The target is a phosphoenolpyruvate--glycerone phosphotransferase from Catellatospora, possibly one domain of it: MVRLHGDTVTPHQRHPGRIGPARGRDPRAAGGRRDSILPRPGAPRPVYRSAGYHPHMSGTVGLVLVSHSPDLAAGLRDLLRQVAGDAVAVTVAGGDDDGGLGTSYELIRDAIAEAGSGEGVVVLPDLGSSVLTAKALLEQHPDPKVRLVDAPFVEGAVAAAVIASTGADLDTVVDAAEEAWHARKL

The starting binder is a 123-residue nanobody: QVQLVESGGGLVQAGGSLRLSCAASGAASSIKIVTWFRQAPGKEREFVAAVELSGGYTTYLPSVKGRFTISRDNAKNTVYLQMSSLKPEDTAVYYCGGGEERFSISASELDYWGQGTQVTVSS

A model of the two together, with the target as the first chain:
């Protein structure tokens, strides 16, 4: 008997969430074969991530990070800003409509709209229901400028962001993300 | 060869509940995803919910999320759609479809279809 995820599973032990706006979980360590594009471990924490400021990043392919976890999506966005800068629009759709674990059709739709610049959007999901929900949205609202990619969540997002920051077109950014499957960590 | 059979439809009062079943027979192991659609009179088929069978991942049409729950029983090769808090707008013929590709959600991607079961929600 395989356990089903989502609304029918036994409730996991979930206490009232960590509601602090704290971003004290700075990524202080980088790993993997892609670490040559990351800040050095121990580098001063950059402050270029200004609260509340989100400039329109016209002229580059945008990225949407879709995750079951709001914290995972936000953490990956923070990593991408450190390695690719602010030139690439990176938006997140993390968690369900209530901020818990899950996926949200509406959050994905809104994140795609926010990331758009006319140069296209790459959608990177973390796990199966993120894939299903993103695909359901795109099947109901097809847009050739919005591409759901099959890539490792972290490595694909890093590759996509770095390549998008060079001004590459949508097909090139998609290819870069999907090539991450071939990058070994060992 | 795979056959899908829906059951559990009927007439129910608004606010009520129904559980639809989609039972697979034959080479059921070839199905990787089960998707429910519905079609109201004069409208196109509309995606309702899907379950990817290996990981158990689910997704829902926004208007039914929180009211409908898709689940599976692998021992019976059956997928259920538990419908709660039903509204007259949920009235439709409900179809289950099965896909051999893990993330085949659209009606054109699905390889197998049931005959449909009528759900009618009265005011």
């Amino acid at each position: 008997m395989v356990r089903l995820h989502g609304d029918t599973v036994t409730p996991h032990q979930r206490h009232p969430g960590r509601i602090g706006p704290a971003r004290g979980r700075d990524p202080r360590a980088a790993g993997g074969r892609r670490d040559s594009i990351l800040p050095r471990p121990g580098a001063p924490r950059p402050v270029y991530r200004s609260a509340g400021y989100h400039p329109h990043m016209s002229g580059t392919v945008g990225l949407v990070l879709v995750s079951h976890s709001p914290d995972l999506a936000a953490g990956l966005r923070d990593l991408l800003r450190q390695v690719a800068g602010d030139a690439v629009a990176v938006t997140v759709a993390g968690g369900d409509d209530d901020g818990g674990l899950g996926t949200s059709y509406e959050l994905i739709r809104d994140a795609i709209a926010e990331a758009g610049s006319g140069e296209g959007v790459v959608v990177l999901p973390d796990l199966g229901s993120s894939v299903l929900t993103a695909k359901a949205l795109l099947e109901q609202h097809p847009d050739p400028k919005v591409r759901l990619v099959d890539a490792p969540f972290v490595e694909g997002a890093v590759a996509a962001a770095v390549i998008a920051s060079t001004g590459a077109d949508l097909d090139t950014v998609v290819d870069a993300a999907e090539e991450a499957w071939h990058a070994r960590k060992l | 060869q795979v056959q899908l059979v829906e059951s559990g439809g009927g007439l129910v009062q608004a606010g009520g509940s129904l559980r639809l079943s989609c039972a697979a027979s034959g080479a059921a192991s070839s199905i990787k995803i089960v998707t429910w659609f519905r079609q109201a009179p004069g409208k196109e088929r509309e995606f309702v919910a899907a379950v990817e069978l290996s990981g158990g991942y689910t997704t829902y049409l926004p208007s039914v999320k929180g009211r409908f729950t898709i689940s599976r029983d692998n021992a019976k090769n059956t997928v259920y759609l538990q419908m709660s808090s039903l509204k007259p707008e949920d009235t439709a013929v409900y179809y289950c479809g099965g896909g051999e590709e893990r993330f085949s959600i659209s009606a054109s991607e699905l390889d197998y279809w049931g005959q449909g079961t009528q759900v009618t929600v009265s005011s």

The site centers on target G128 and S129 and the helix continuing through L132, T133, K135, A136 and E139. The nanobody meets it with CDR2 residues Y57 and T59, CDR3 residues F103, I105, S106 and E109, and framework residues F47, P62 and K65. Numbering is sequential along each chain, and mutations are always in the binder. All structures and binding outcomes are computed predictions, not measurements.

## Trial 1

The variant carrying R102->V and I105->T, both in CDR3, is predicted to bind less tightly than the starting design. R102 has no steady contact, whereas I105 lies against target L132, K135 and A136. The smaller, polar threonine may cover that surface poorly, but the variant cannot be placed reliably.

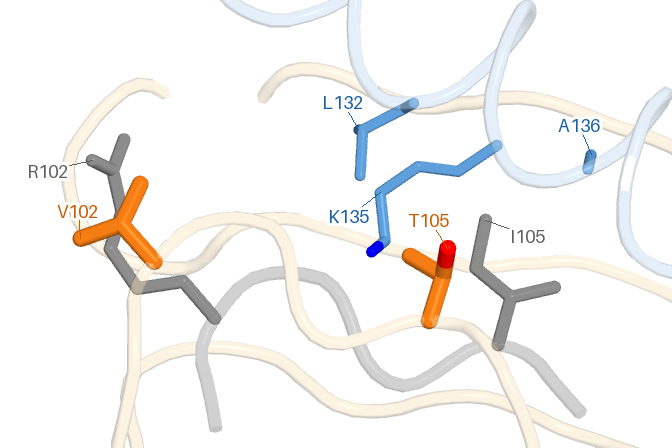
I105->T and R102->V with target L132, K135 and A136; old side chains are gray, new ones orange and target residues blue. The close-ups each come from a single predicted structure, whose polar contacts are dashed; the text follows the consensus of the predictions, so the two can differ.

## Trial 2

On this prediction, T58->N in CDR2 and F103->Y in CDR3 would strengthen binding. Y103 keeps the phenylalanine's packing against target G128, V131 and L132 and its backbone hydrogen bond to K135, while its hydroxyl reaches the G128 backbone. N58 forms a backbone hydrogen bond to target S129, which T58 only grazed. Either bond could explain the gain, although the pose shifts and binder S106 loosens from target E139. Both mutations carry forward.

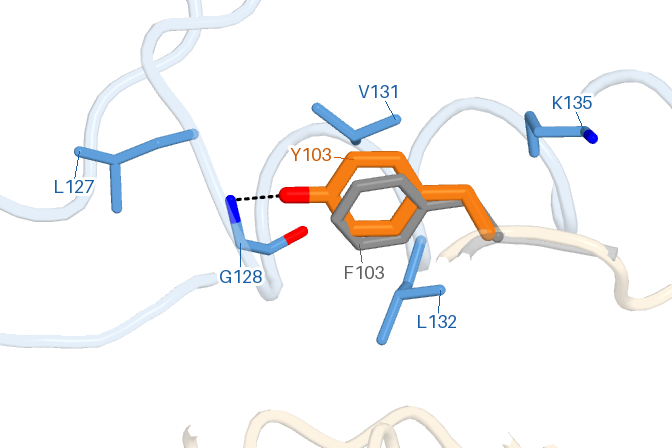
F103->Y with target G128, V131, L132 and K135, the old binder overlaid on the new pose.

## Trial 3

Y57->H, N58->D and T59->L are a large predicted loss for binding. No dependable pose emerges. In the best design so far, Y57 covers target L127, G128 and S129, and T59 packs against L132 and T133, hydrogen-bonding to the latter. A smaller ring, an added charge and a lost hydroxyl may together disrupt CDR2's fit.

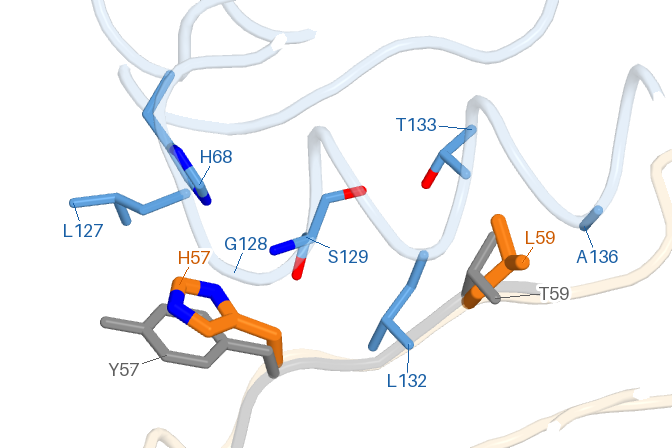
Y57->H and T59->L, overlaid on the earlier pose, with target L127, G128, S129, L132 and T133.

## Trial 4

Set against the best design so far, the CDR3 variant with I105->K, S108->V and Y112->F shows far inferior predicted binding. S108 has no steady partner, and Y112 touches target M1. Lysine at 105 would replace hydrophobic packing with a positive charge beside target K135, a plausible penalty that the uncertain pose cannot confirm.

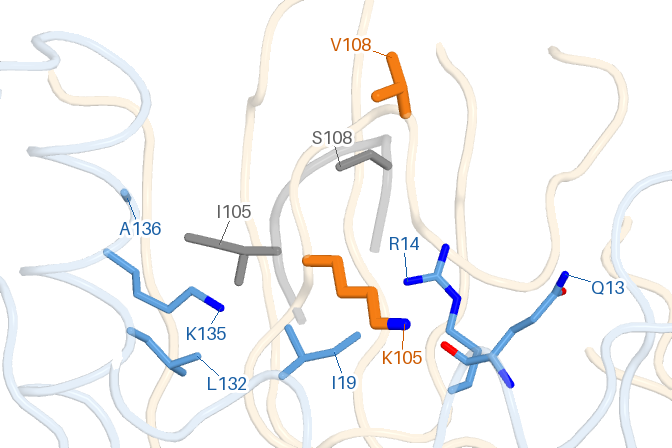
I105->K and S108->V, overlaid on the earlier pose, with target L132, K135 and A136.

## Trial 5

With R102->E, S106->G and E109->S, the binder is expected to fall far behind the best design so far. R102 and S106 only brush the target, but E109 forms a salt bridge with target K135 that serine cannot reproduce. That loss is a likely contributor, though the modeled complex is too uncertain to inspect.

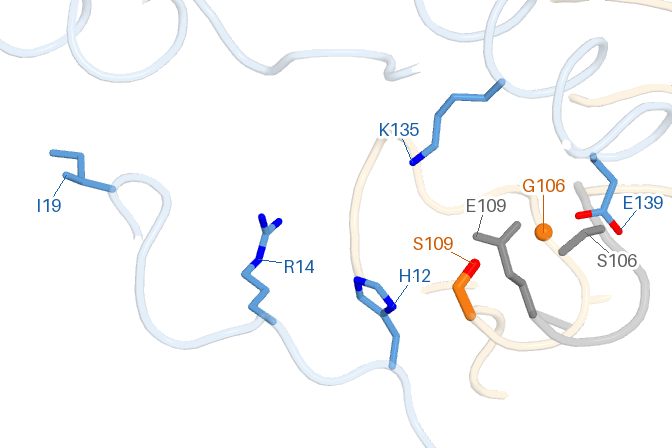
E109->S and S106->G with target K135 and E139.

## Trial 6

Following A27->N, Y103->F and Y112->W, predicted affinity decreases. F103 retains the ring packing but lacks the hydrogen bond to the target G128 backbone, which suggests the hydroxyl matters. However, W112 also leaves target M1, and the shifted pose separates Y57 from target L127. Position 27, in CDR1, makes no steady contact either way.

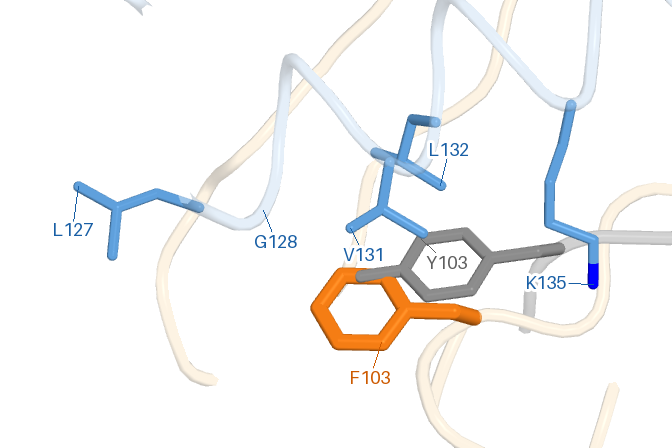
Y103->F with target G128, V131, L132 and K135.

## Trial 7

The complex with S30->G, T59->I and R102->D is predicted to be less tight than that of the best design so far. I59 still packs against target L132 and T133 but cannot hydrogen-bond to T133. Neither G30 nor D102 engages the target. As the pose shifts, Y57 loses target L127 and G128, and N58 loses its bond to S129. New contacts with target E106 and E139 apparently do not compensate.

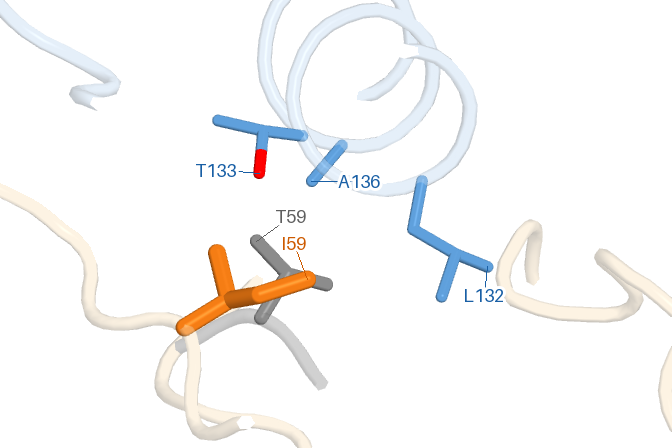
T59->I with target L132, T133 and A136.

## Trial 8

I33->V in CDR1 and S106->I in CDR3 would, by this prediction, make binding stronger. I106 packs against target E139, which serine scarcely reached, probably using the glutamate's nonpolar stem. V33 gives up a marginal contact with target L132. The shifted pose also costs N58's bond to target S129 and I105's contact with A136, so neither appears essential. Both mutations carry forward.

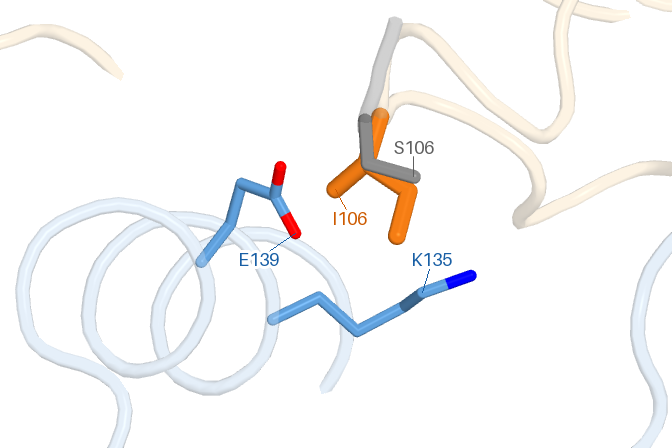
S106->I with target K135 and E139, the old binder overlaid on the new pose.

## Trial 9

Y57->E, T59->S and D111->E amount to a large loss in predicted binding. E57 hydrogen-bonds to target H68 and S129 but loses the tyrosine's packing on L127. S59 preserves the threonine's contacts, and E111 drops faint contacts with target R18 and R23. The added hydrogen bonds may be a poor exchange for an aromatic ring, especially if a carboxylate must shed water to form them.

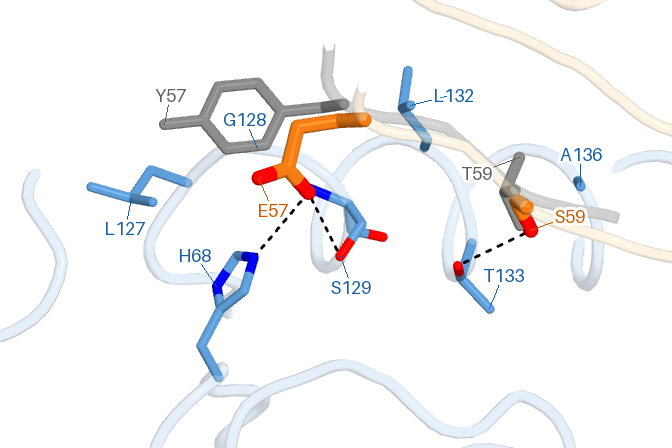
Y57->E and T59->S with target H68, L127, S129, L132 and T133.

## Trial 10

The N58->K and I106->Y variant is compared with the best design so far, and its computed binding is inferior. K58, like N58, only skims the target. Y106 contacts target K135 as well as E139, and the framework gains contacts with E139 and Q140, but Y57 loses L127. The bulkier ring may tilt the binder away from that end of the site, though the contacts give no clear explanation.

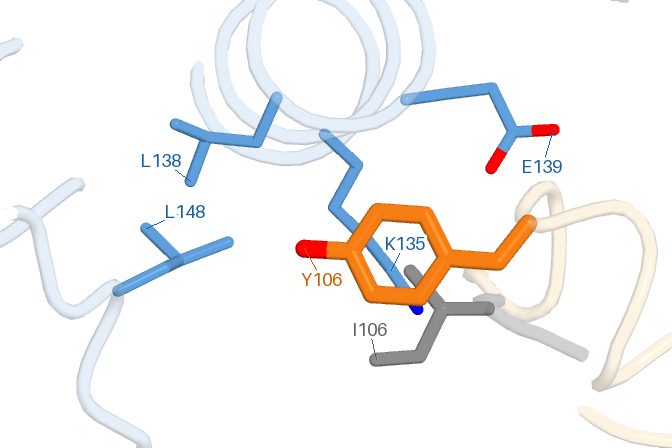
I106->Y with target K135, L138 and E139.

## Trial 11

As long as Y57->N, Y103->W and S104->G are included together, the binder is predicted to underperform the best design so far. N57 gains a hydrogen bond to the target S129 backbone but misses L127. W103 keeps the ring packing without the bond to the target G128 backbone. G104, like the serine, just grazes target K135. Either tyrosine replacement could account for the decline.

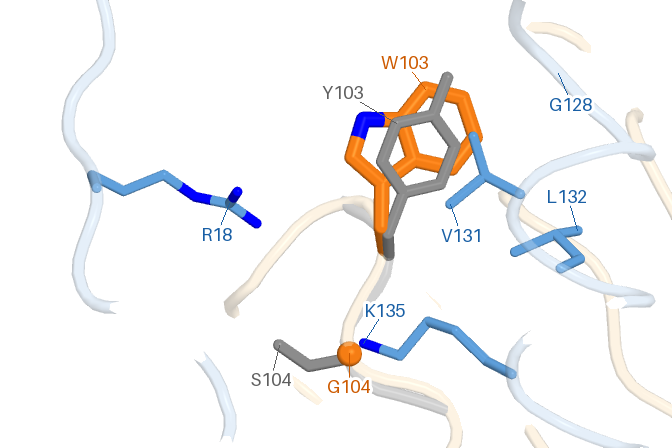
Y103->W and S104->G with target G128, V131, L132 and K135, the old binder overlaid on the new pose.

## Trial 12

Predicted affinity falls after Y103->K and I106->T. K103 keeps the backbone hydrogen bond to target K135 and contact with V131, but loses G128 and L132. T106 still packs against target E139 and adds K135. The missing ring at 103 therefore seems the likelier cause, since a flexible, charged chain covers this nonpolar patch poorly.

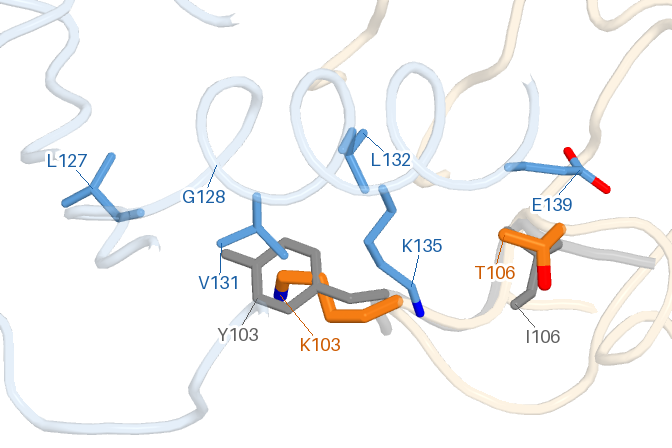
Y103->K and I106->T with target G128, V131, L132, K135 and E139.

## Trial 13

The T59->Y and Y103->N variant is predicted to bind far less tightly than the best design so far. Its placement is unreliable, so the new contacts are unknown. Tyrosine may crowd the space threonine fills against target L132 and T133, while asparagine is probably too small and polar to cover G128, V131 and L132.

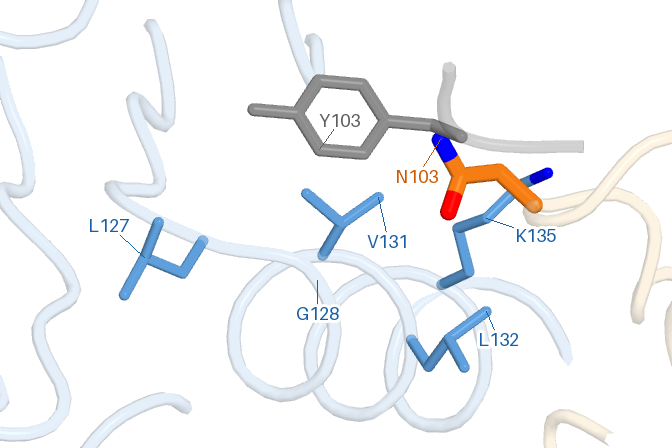
Y103->N with target G128, V131, L132 and K135.

## Trial 14

On this prediction, Y57->V, Y103->F and D111->E would make binding much weaker. The binder adopts a different pose, in which V57 trades target L127 for L132 and F103 lacks the hydrogen bond to the G128 backbone. Both losses fit earlier trials. E111 again has no steady contact, and since it also appears in trial 9, it may share responsibility.

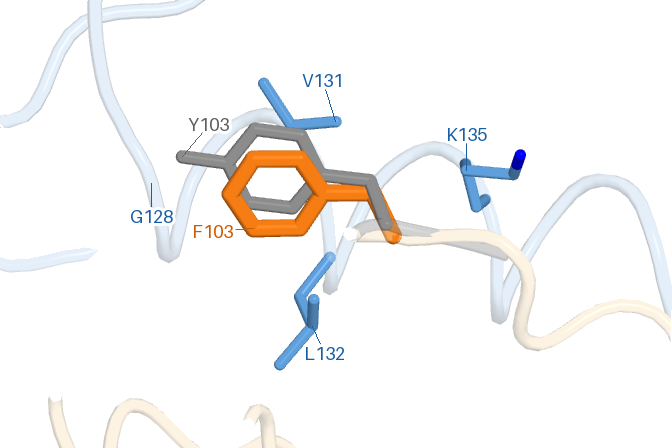
Y103->F with target G128, V131, L132 and K135, the old binder overlaid on the new pose.

## Trial 15

S54->A in CDR2, with S104->G and L110->I in CDR3, is a predicted gain for binding. Positions 54 and 110 have no steady contact before or after, and 104 remains at the fringe of target K135. Direct contacts do not explain the gain; the pose shifts, perhaps through altered loop shape. All three mutations are kept.

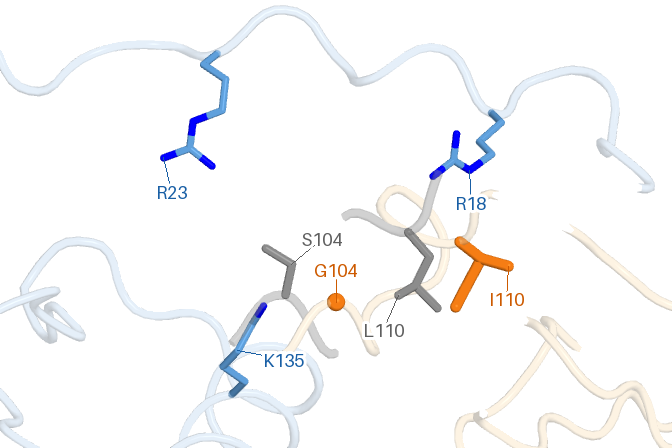
L110->I and S104->G with target R18, R23 and K135.

## Final design

The best design overall comes from trial 15 and combines I33->V, S54->A, T58->N, F103->Y, S104->G, S106->I and L110->I. Its interface is modeled with confidence, and its predicted binding is far better than the starting design's.

Final sequence: QVQLVESGGGLVQAGGSLRLSCAASGAASSIKVVTWFRQAPGKEREFVAAVELAGGYNTYLPSVKGRFTISRDNAKNTVYLQMSSLKPEDTAVYYCGGGEERYGIIASEIDYWGQGTQVTVSS

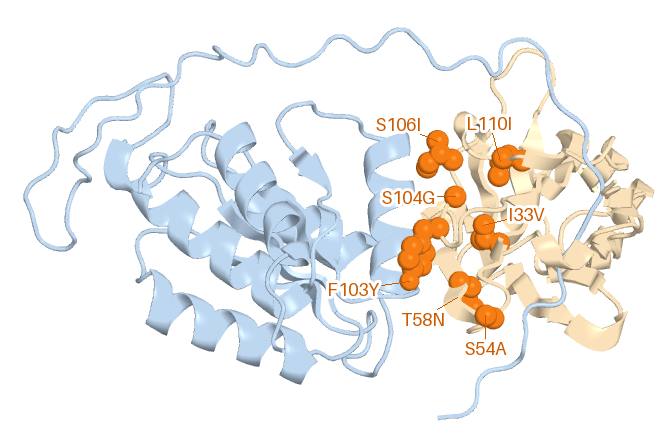
The final complex, with the target pale blue, the binder pale orange and side chains that differ from the start as orange spheres.

## What the target favors

Every trial combines mutations, so individual preferences are inferences. The predictions favor tyrosine at binder 103, with its ring against target G128, V131 and L132 and its hydroxyl bonded to the G128 backbone. They favor another tyrosine at binder 57, spanning target H68, L127, G128 and S129, and threonine at 59, packing on L132 and hydrogen-bonding to T133.

Further along the helix, they favor isoleucines at binder 105 and 106, against target L132, K135 and E139, and an acidic residue at 109 paired with K135. The framework completes the interface: F47 rests on target A136, P62 rests on target Y105, and K65 forms a salt bridge with target D97.

The predictions argue against replacing either tyrosine, placing larger residues at 59, introducing polar or positive side chains at 105, or removing the charge at 109. Extra contacts alone are a poor guide, since several variants gain them and still have weaker predicted binding.